Side-chain replacements in a nanobody against aspartate--tRNA ligase

The target is aspartate--tRNA ligase from Sphingomonadales, possibly a single domain of it: MGCVLSILPASVTAQGKPVPYWASIRTEKAFMRVGPGPDFPIEWVYKRENLPITVVRRHEGFRLVRDPDGAQGWISASLLSETRTAIVIGDGVAEMREKPSADAKLLWRVEPGRTGRLGACKAGWCRFNTEGHQGWIPDKKIYGDGEPAK

The starting nanobody, numbered sequentially like the target: QVQLVESGGGPVEAGGSLRLSCAASGRTYSNVLMAWFRQAPGKEREFLSVLLIGNDETSIADSVKGRFTMSRDPAKITVYLQMNGLKPEDTAVYYCAADRKNSDGRVDALSGYDDWGQGTQVTVSS

Folding the sequences together gives this model.
């Protein structure tokens, strides 16, 4: 009785994923507010569609998110998607290849700051699609793969 | 390039109401910030409100909350500022501004607007 009830809250009651979980900004612009509601002031505007962010808390129609730089704030759930995305990070271009191997044919060079849809990852490589260009990208050159930090 | 044209200003008695309009000319756009500012003589420009075209979220400055509201015409890129309970200290030139650029990352919601109208004068008499 008590054990079943104590493990139900996030997974069993169909309430959605436990926090933290990956999400992404689905619009070209999104308000980031200081609190969970339309009456709270806007502090920032995000101007990057498909930016990977971590949802760390829910409150009604709003989500407390953490961005790639560690900044936190509240965004309306209507501006977010659970579609997995990534952003290219680090110094210099990331090389996308035909296969998940450093010896594979180079397909694309991608500048830091580019976002895209994230696919399956294996052997240190992830499937990545940015503006219709697809290939395997080294996971160390992206943010948004694996499990979100707590 | 878009042009912004404010209208609806003019003289009004204290306690009265005005509705300002800002019409965008040129290309239609679907995901843009539109904002209202004002500037009284000898003072710095003051942020009043912003609306995100897309989901119609708004934010309004504390100094005018409860008296001013921002809205838009869903059929076109026109935004409104409804001003009620006007006071002599609301006398200013009122500006519409828009941010159309897709710049990277995270920016301050109170700055960085690309396009500005020429303004419309509101004069509130006591």
């Amino acid at each position: 009785m008590g054990c079943v009830l104590s493990i139900l809250p996030a997974s069993v009651t169909a309430q959605g994923k436990p926090v933290p979980y990956w999400a992404s900004i689905r619009t070209e612009k999104a308000f980031m507010r200081v609190g969970p509601g339309p009456d709270f002031p806007i502090e920032w505007v995000y101007k990057r569609e498909n930016l990977p962010i971590t949802v760390v808390r829910r409150h009604e129609g709003f989500r407390l998110v953490r961005d790639p730089d560690g900044a936190q704030g509240w965004i309306s759930a209507s501006l977010l998607s659970e579609t997995r995305t990534a952003i290219v990070i680090g110094d210099g271009v990331a090389e996308m290849r035909e296969k998940p191997s450093a010896d594979a044919k180079l397909l694309w060079r991608v500048e830091p700051g580019r976002t895209g849809r994230l696919g399956a990852c294996k052997a240190g490589w992830c499937r990545f699609n940015t503006e219709g260009h697809q290939g395997w990208i080294p996971d160390k050159k992206i943010y948004g793969d694996g499990e979100p930090a707590k | 390039q878009v042009q912004l044209v404010e209208s609806g200003g003019g003289p009004v008695e204290a306690g009265g109401s005005l509705r300002l309009s800002c019409a965008a000319s040129g290309r239609t756009y679907s995901n843009v910030l539109m904002a209202w500012f004002r500037q009284a003589p000898g003072k710095e420009r003051e942020f009043l409100s912003v609306l995100l075209i897309g989901n119609d979220e708004t934010s309004i400055a504390d100094s005018v909350k409860g008296r001013f509201t921002m809205s838009r015409d869903p059929a076109k890129i026109t935004v409104y500022l409804q001003m009620n309970g006007l006071k002599p200290e609301d006398t200013a030139v009122y500006y519409c501004a828009a941010d159309r650029k897709n710049s990277d990352g995270r920016v301050d919601a109170l700055s960085g607007y690309d396009d500005w109208g020429q303004g419309t004068q509101v004069t509130v008499s006591s």

Every structure and every effect on binding described here is a computer prediction, not a measurement.

The first candidate combines T58S in CDR2 with D104E in CDR3. Binder Thr58 hydrogen-bonds through its backbone to target Arg33, while Asp104 rests against target Arg48 and forms a salt bridge with it. Predicted affinity increases, and this candidate becomes the incumbent. Ser58 keeps the backbone bond, and Glu104 keeps the salt bridge without the close packing. Neither replacement can be credited separately here.

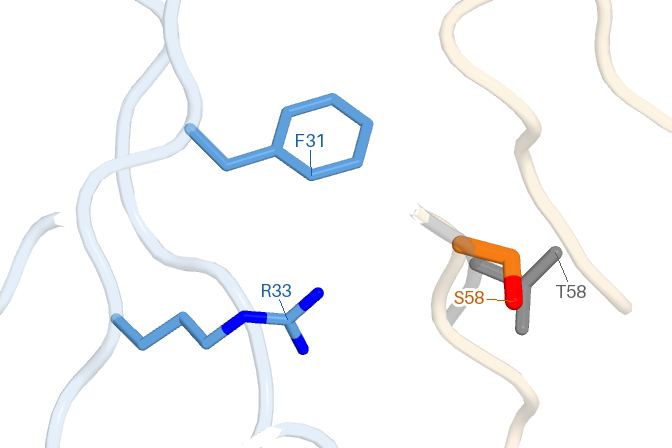
T58S near target Phe31 and Arg33, with the old side chain gray, the new one orange and target residues blue. These views use one predicted model apiece and draw its polar contacts as dashes; the text follows the consensus of the predictions, so the two can differ.

Next comes S30H in CDR1, where the serine only grazes target Glu28. The candidate is a poorer predicted binder and is set aside. Histidine makes the same marginal contact, so the interface offers no clear explanation.

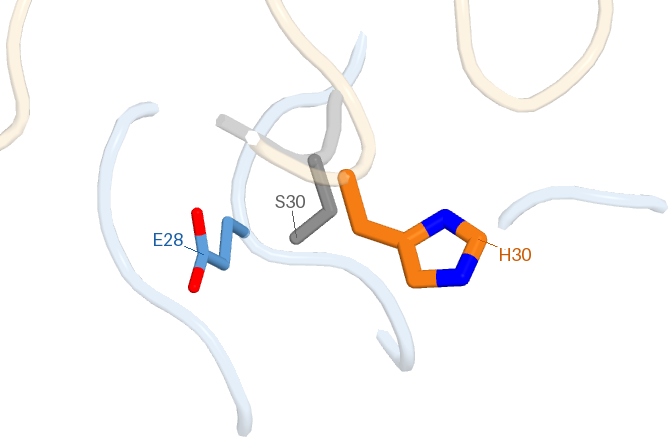
S30H beside target Glu28.

S58L replaces the CDR2 serine whose backbone bonds to target Arg33. It outperforms the incumbent in silico and takes its place. Leucine keeps that bond and adds no steady contact. It may suit the local strand conformation better, as leucine generally favors strands more than serine does.

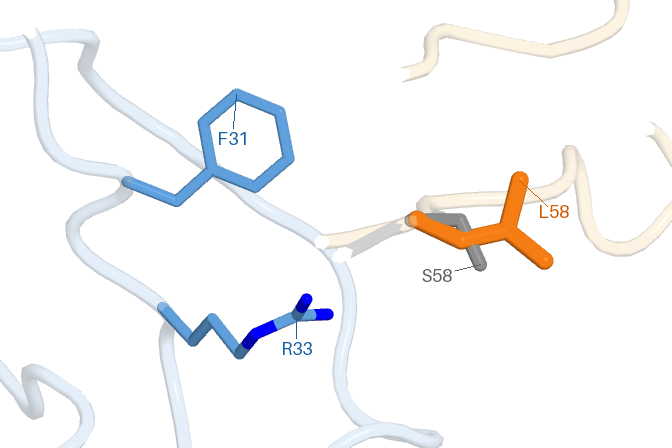
S58L near target Phe31 and Arg33.

E57I and S103T arrive together. Binder Glu57 lies against target Phe31 and Leu79 and pairs with Arg33, and Ser103 in CDR3 hydrogen-bonds to target Lys47. Predicted affinity decreases sharply, so both are dropped. Ile57 retains only Phe31, and Thr103 bonds to Lys47 through its backbone. The pose shifts, with new CDR3 contacts but lost packing at binder Asn31, Val50 and Leu52. Removing the charge opposite Arg33 is a plausible cause, though it is not isolated.

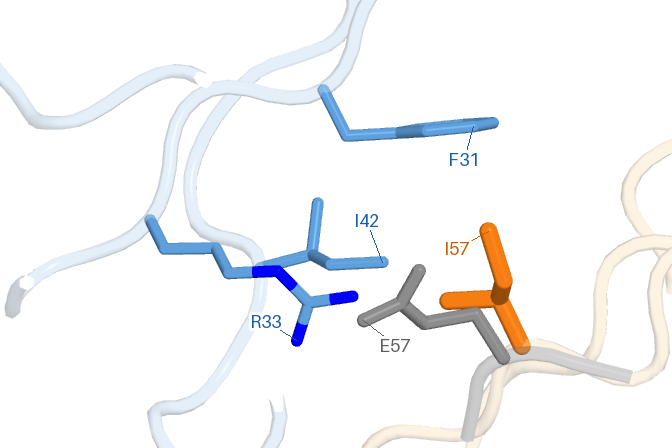
E57I with target Phe31, Arg33 and Ile42, the old binder laid onto the new pose.

G112Q alters a CDR3 glycine that has no steady contact with the target. The candidate is far inferior by the score and is discarded. No reliable pose emerges. Perhaps the loop needs glycine's small size or backbone freedom to fold into its binding shape.

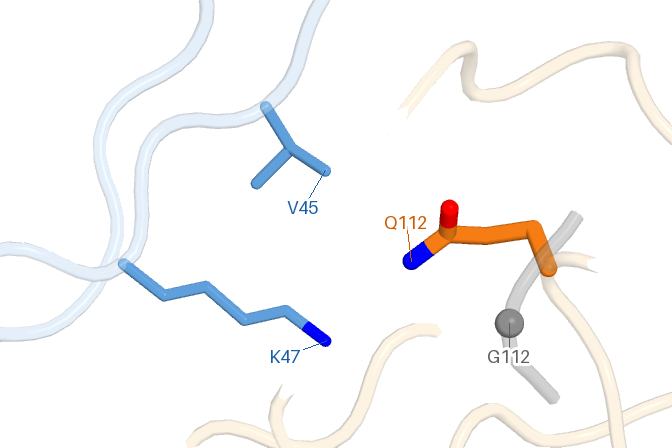
G112Q with target Val45 and Lys47.

Asn102 in CDR3 also lacks a steady contact, and N102P replaces it. Predicted binding is essentially unchanged, and the incumbent stays. Proline makes no lasting contact either, and this version of the loop appears to tolerate its rigid ring.

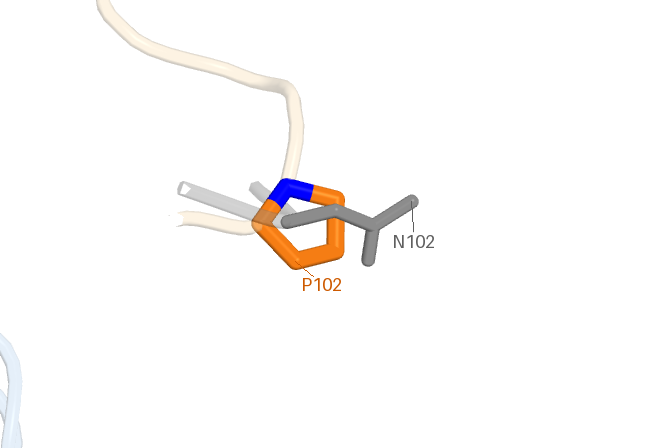
N102P, with no target residue close enough to be drawn.

The next candidate pairs L33V with L58S. Binder Leu33 in CDR1 sits against target Phe31 and Val45, and Leu58 makes the backbone bond to Arg33. It underperforms badly in silico and is not kept. Val33 touches Lys29 and Phe31 but no longer Val45, while Ser58 preserves the backbone bond. Binder Lys65 and Ser103 lose their hydrogen bonds. Serine has already scored below leucine at 58, and the shorter valine probably adds to the loss by leaving the hydrophobic patch less covered.

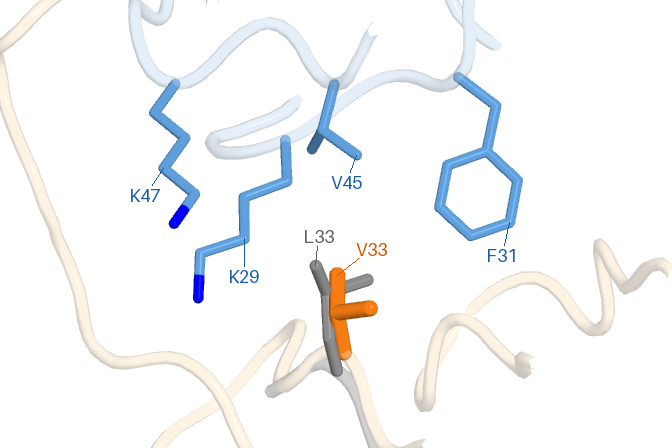
L33V among target Lys29, Phe31, Val45 and Lys47.

L52E changes a CDR2 leucine that lies against target Lys29 and Phe31. This is predicted to weaken binding greatly, and leucine stays. The model finds no convincing pose. Although a lysine is nearby, leucine probably uses its hydrocarbon stem and the phenylalanine ring as a nonpolar surface, where burying a carboxylate would be costly.

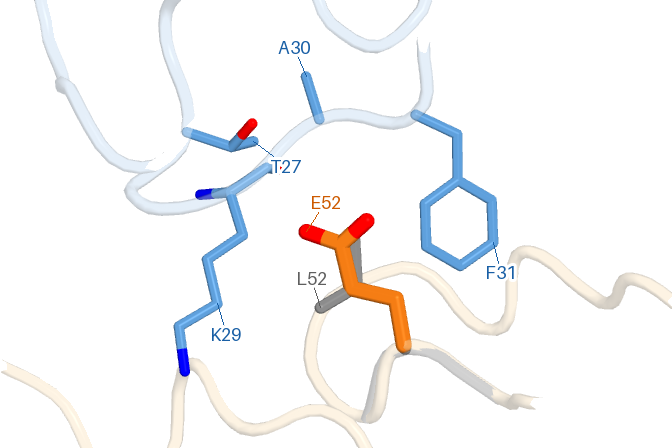
L52E with target Thr27, Lys29, Ala30 and Phe31, the variant laid onto the earlier design's pose.

E104D restores the starting residue in CDR3, where the incumbent's glutamate now only brushes target Lys47 and Arg48. Predicted affinity decreases, so Glu104 remains. Aspartate regains packing and a salt bridge with Arg48, and binder Glu57 gains a hydrogen bond to target Ser76, but Ser103 loses its bond to Lys47. These contacts do not readily explain the result: an added salt bridge need not improve a design.

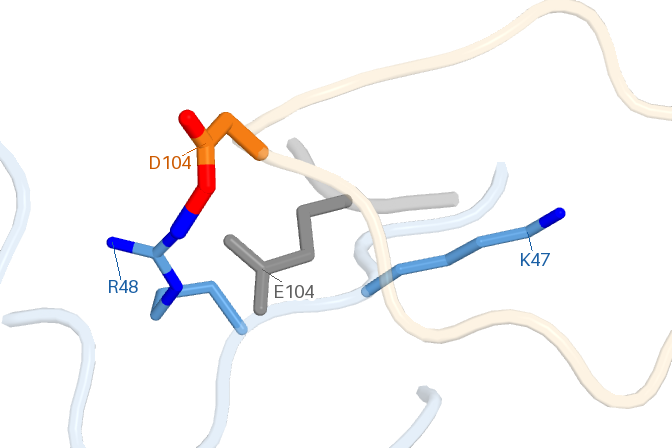
E104D beside target Lys47 and Arg48.

S103D replaces the neighboring serine, which hydrogen-bonds to target Lys47. The candidate is superior by the score and becomes the incumbent. Asp103 settles against target Arg48 and forms a salt bridge with it. A further negative charge likely suits these adjacent basic residues, letting Asp103 serve Arg48 while Glu104 is free to engage Lys47.

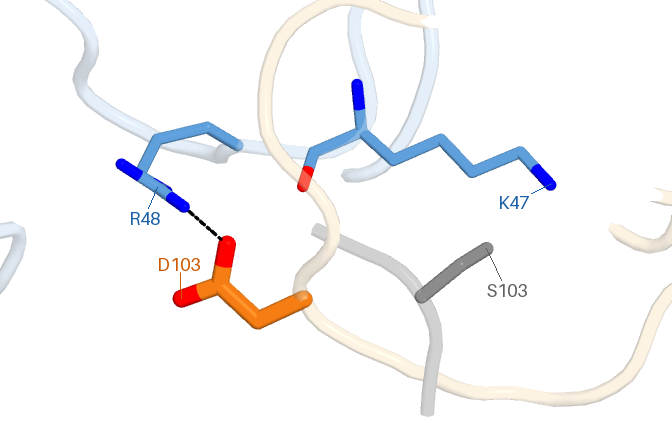
S103D with target Lys47 and Arg48, the old binder laid onto the new pose.

D99Y changes a CDR3 aspartate that forms salt bridges with target Lys29 and Lys47. The result is a much poorer predicted binder, which is rejected. Tyrosine leans on Lys47 but cannot supply the charge pairing. Binder Ala109 also loses its hold on target Glu43 and Trp44, despite new contacts at Asp103 and Glu104. The acid between the lysines probably helps position the whole loop.

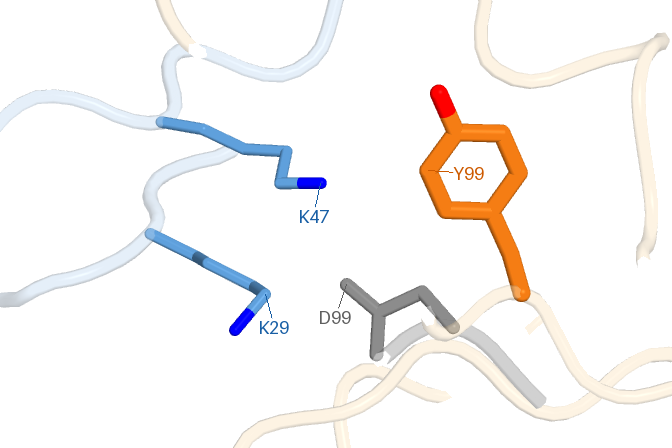
D99Y with target Lys29 and Lys47.

N102P returns, now beside Asp103, with the asparagine making faint contact with target Lys47. This time it underperforms in silico, and Asn102 is retained. Proline is just as peripheral, but binder Ala109 stops packing against target Glu43. The ring may constrain the loop arrangement that accompanies Asp103, so a replacement's effect can depend on its neighbors.

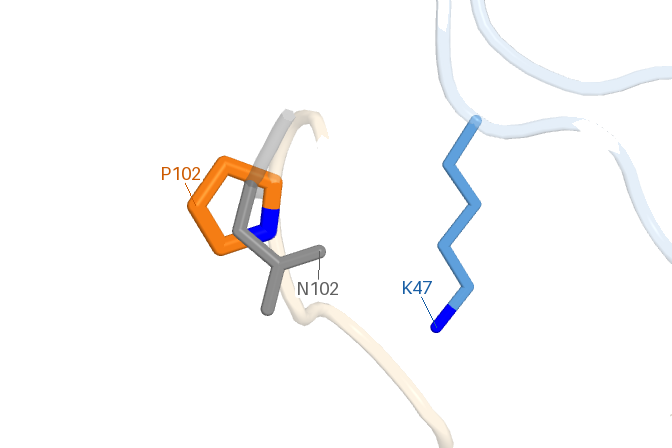
N102P near target Lys47.

L58S is now tested alone, at the leucine whose backbone bonds to target Arg33. It is predicted to weaken binding, and Leu58 stays. The bond again survives. In CDR3, Lys101 and Asp103 gain backbone hydrogen bonds, while Asp99 loses target Lys29 and Ala109 loses its packing on Glu43. The preference for leucine is consistent and seems to act indirectly.

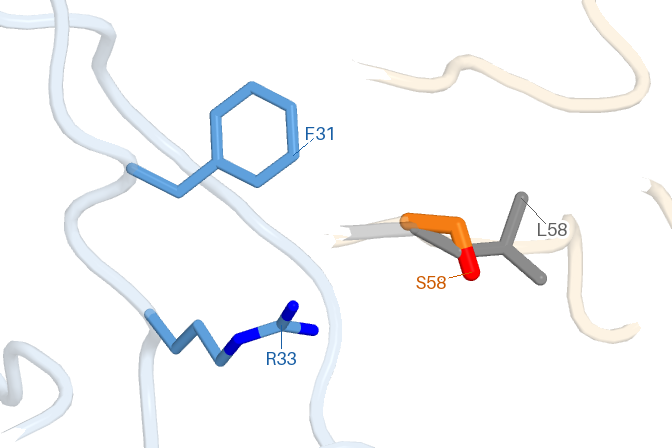
L58S near target Phe31 and Arg33.

D103M replaces the aspartate that packs and pairs with target Arg48. Predicted affinity decreases steeply, and the incumbent stands. Met103 offers only a backbone hydrogen bond to target Lys47. Binder Glu104 picks up a salt bridge to Arg48, apparently without compensating, and Ala109 loses its packing on Glu43. This supports a need for negative charge at 103 itself.

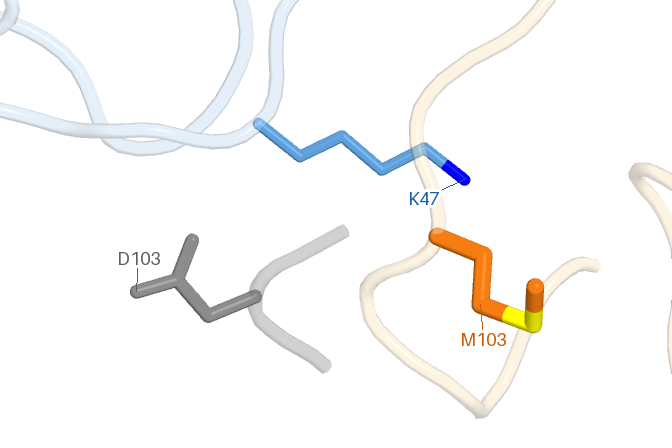
D103M beside target Lys47, the old binder laid onto the new pose.

D103T is then combined with D108Y. Binder Asp103 holds target Arg48, whereas Asp108 just skims target Glu43 and Trp44. The candidate is far inferior by the score, and neither replacement is kept. Thr103 makes a backbone bond to Lys47, and Tyr108 scarcely meets Glu43. Binder Lys101 and Glu104 find new contacts, but Gly105 loses its backbone bond to Lys47, and Arg106 loses target Tyr46 and Asp67. Removing the acid at 103 could account for much of this, leaving the tyrosine's share unknown.

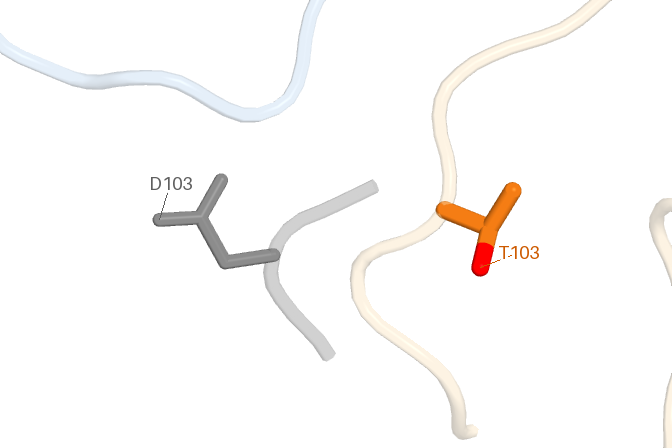
D103T, the old binder laid onto the new pose, with no target residue close enough to be drawn.

E104D is tried again, with the glutamate now engaging target Lys47 through packing, a backbone-to-backbone hydrogen bond and a salt bridge. The candidate is a poorer predicted binder, so glutamate stays. Aspartate keeps the packing and backbone bond but loses the salt bridge. Glutamate's extra methylene probably provides the reach here, although that does not explain its earlier advantage.

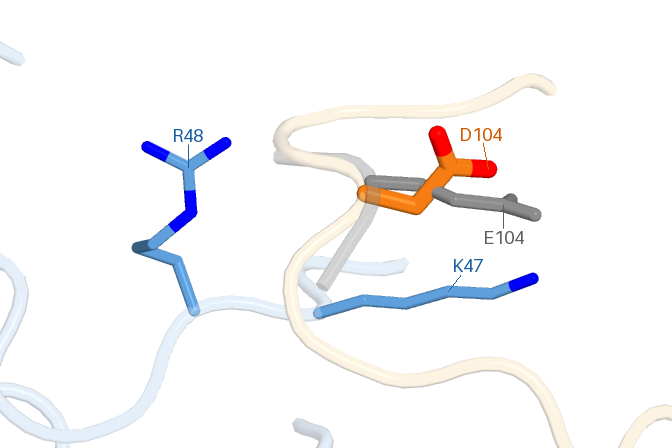
E104D with target Lys47 and Arg48.

The best design overall carries T58L, S103D and D104E. It is a far better predicted binder than the starting nanobody, and its interface is modelled with confidence.

Its sequence is: QVQLVESGGGPVEAGGSLRLSCAASGRTYSNVLMAWFRQAPGKEREFLSVLLIGNDELSIADSVKGRFTMSRDPAKITVYLQMNGLKPEDTAVYYCAADRKNDEGRVDALSGYDDWGQGTQVTVSS

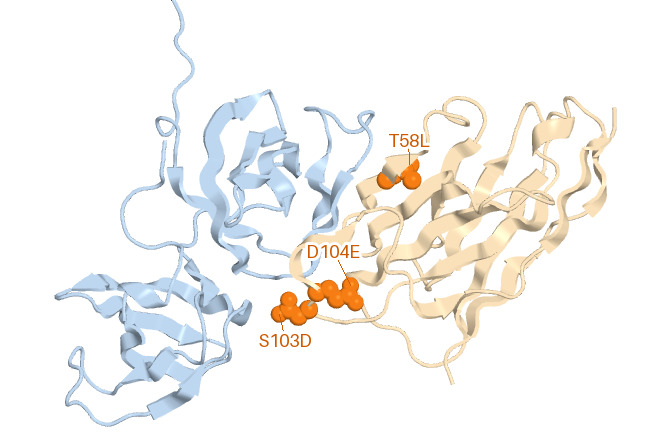
The final complex, with the target pale blue, the binder pale orange and side chains that differ from the start as orange spheres.

Against this target, the predictions favor acidic CDR3 side chains facing its basic residues: Asp99 for Lys29 and Lys47, Asp103 for Arg48, and the longer Glu104 for Lys47. Around target Phe31 they favor nonpolar cover from binder Leu33, Val50 and Leu52, with Glu57 alongside to pair with Arg33. Leucine is preferred to serine at binder position 58, although its contact is through the backbone.

Other modelled contacts were never varied directly. Binder Gly105, Val107 and Ala109 pair their backbones with target Lys47, Val45 and Glu43, while Arg106 lies against Trp44 and Tyr46 and forms salt bridges with Asp67 and Asp69.

The predictions disfavor neutral residues at binder positions 99 and 103, an acid at 52, histidine at 30, and proline at 102 once Asp103 is present. Shortening Leu33 and removing the charge at 57 look risky, though each was tested only with another replacement. Gly112 is best left alone, even though it makes no steady contact with the target.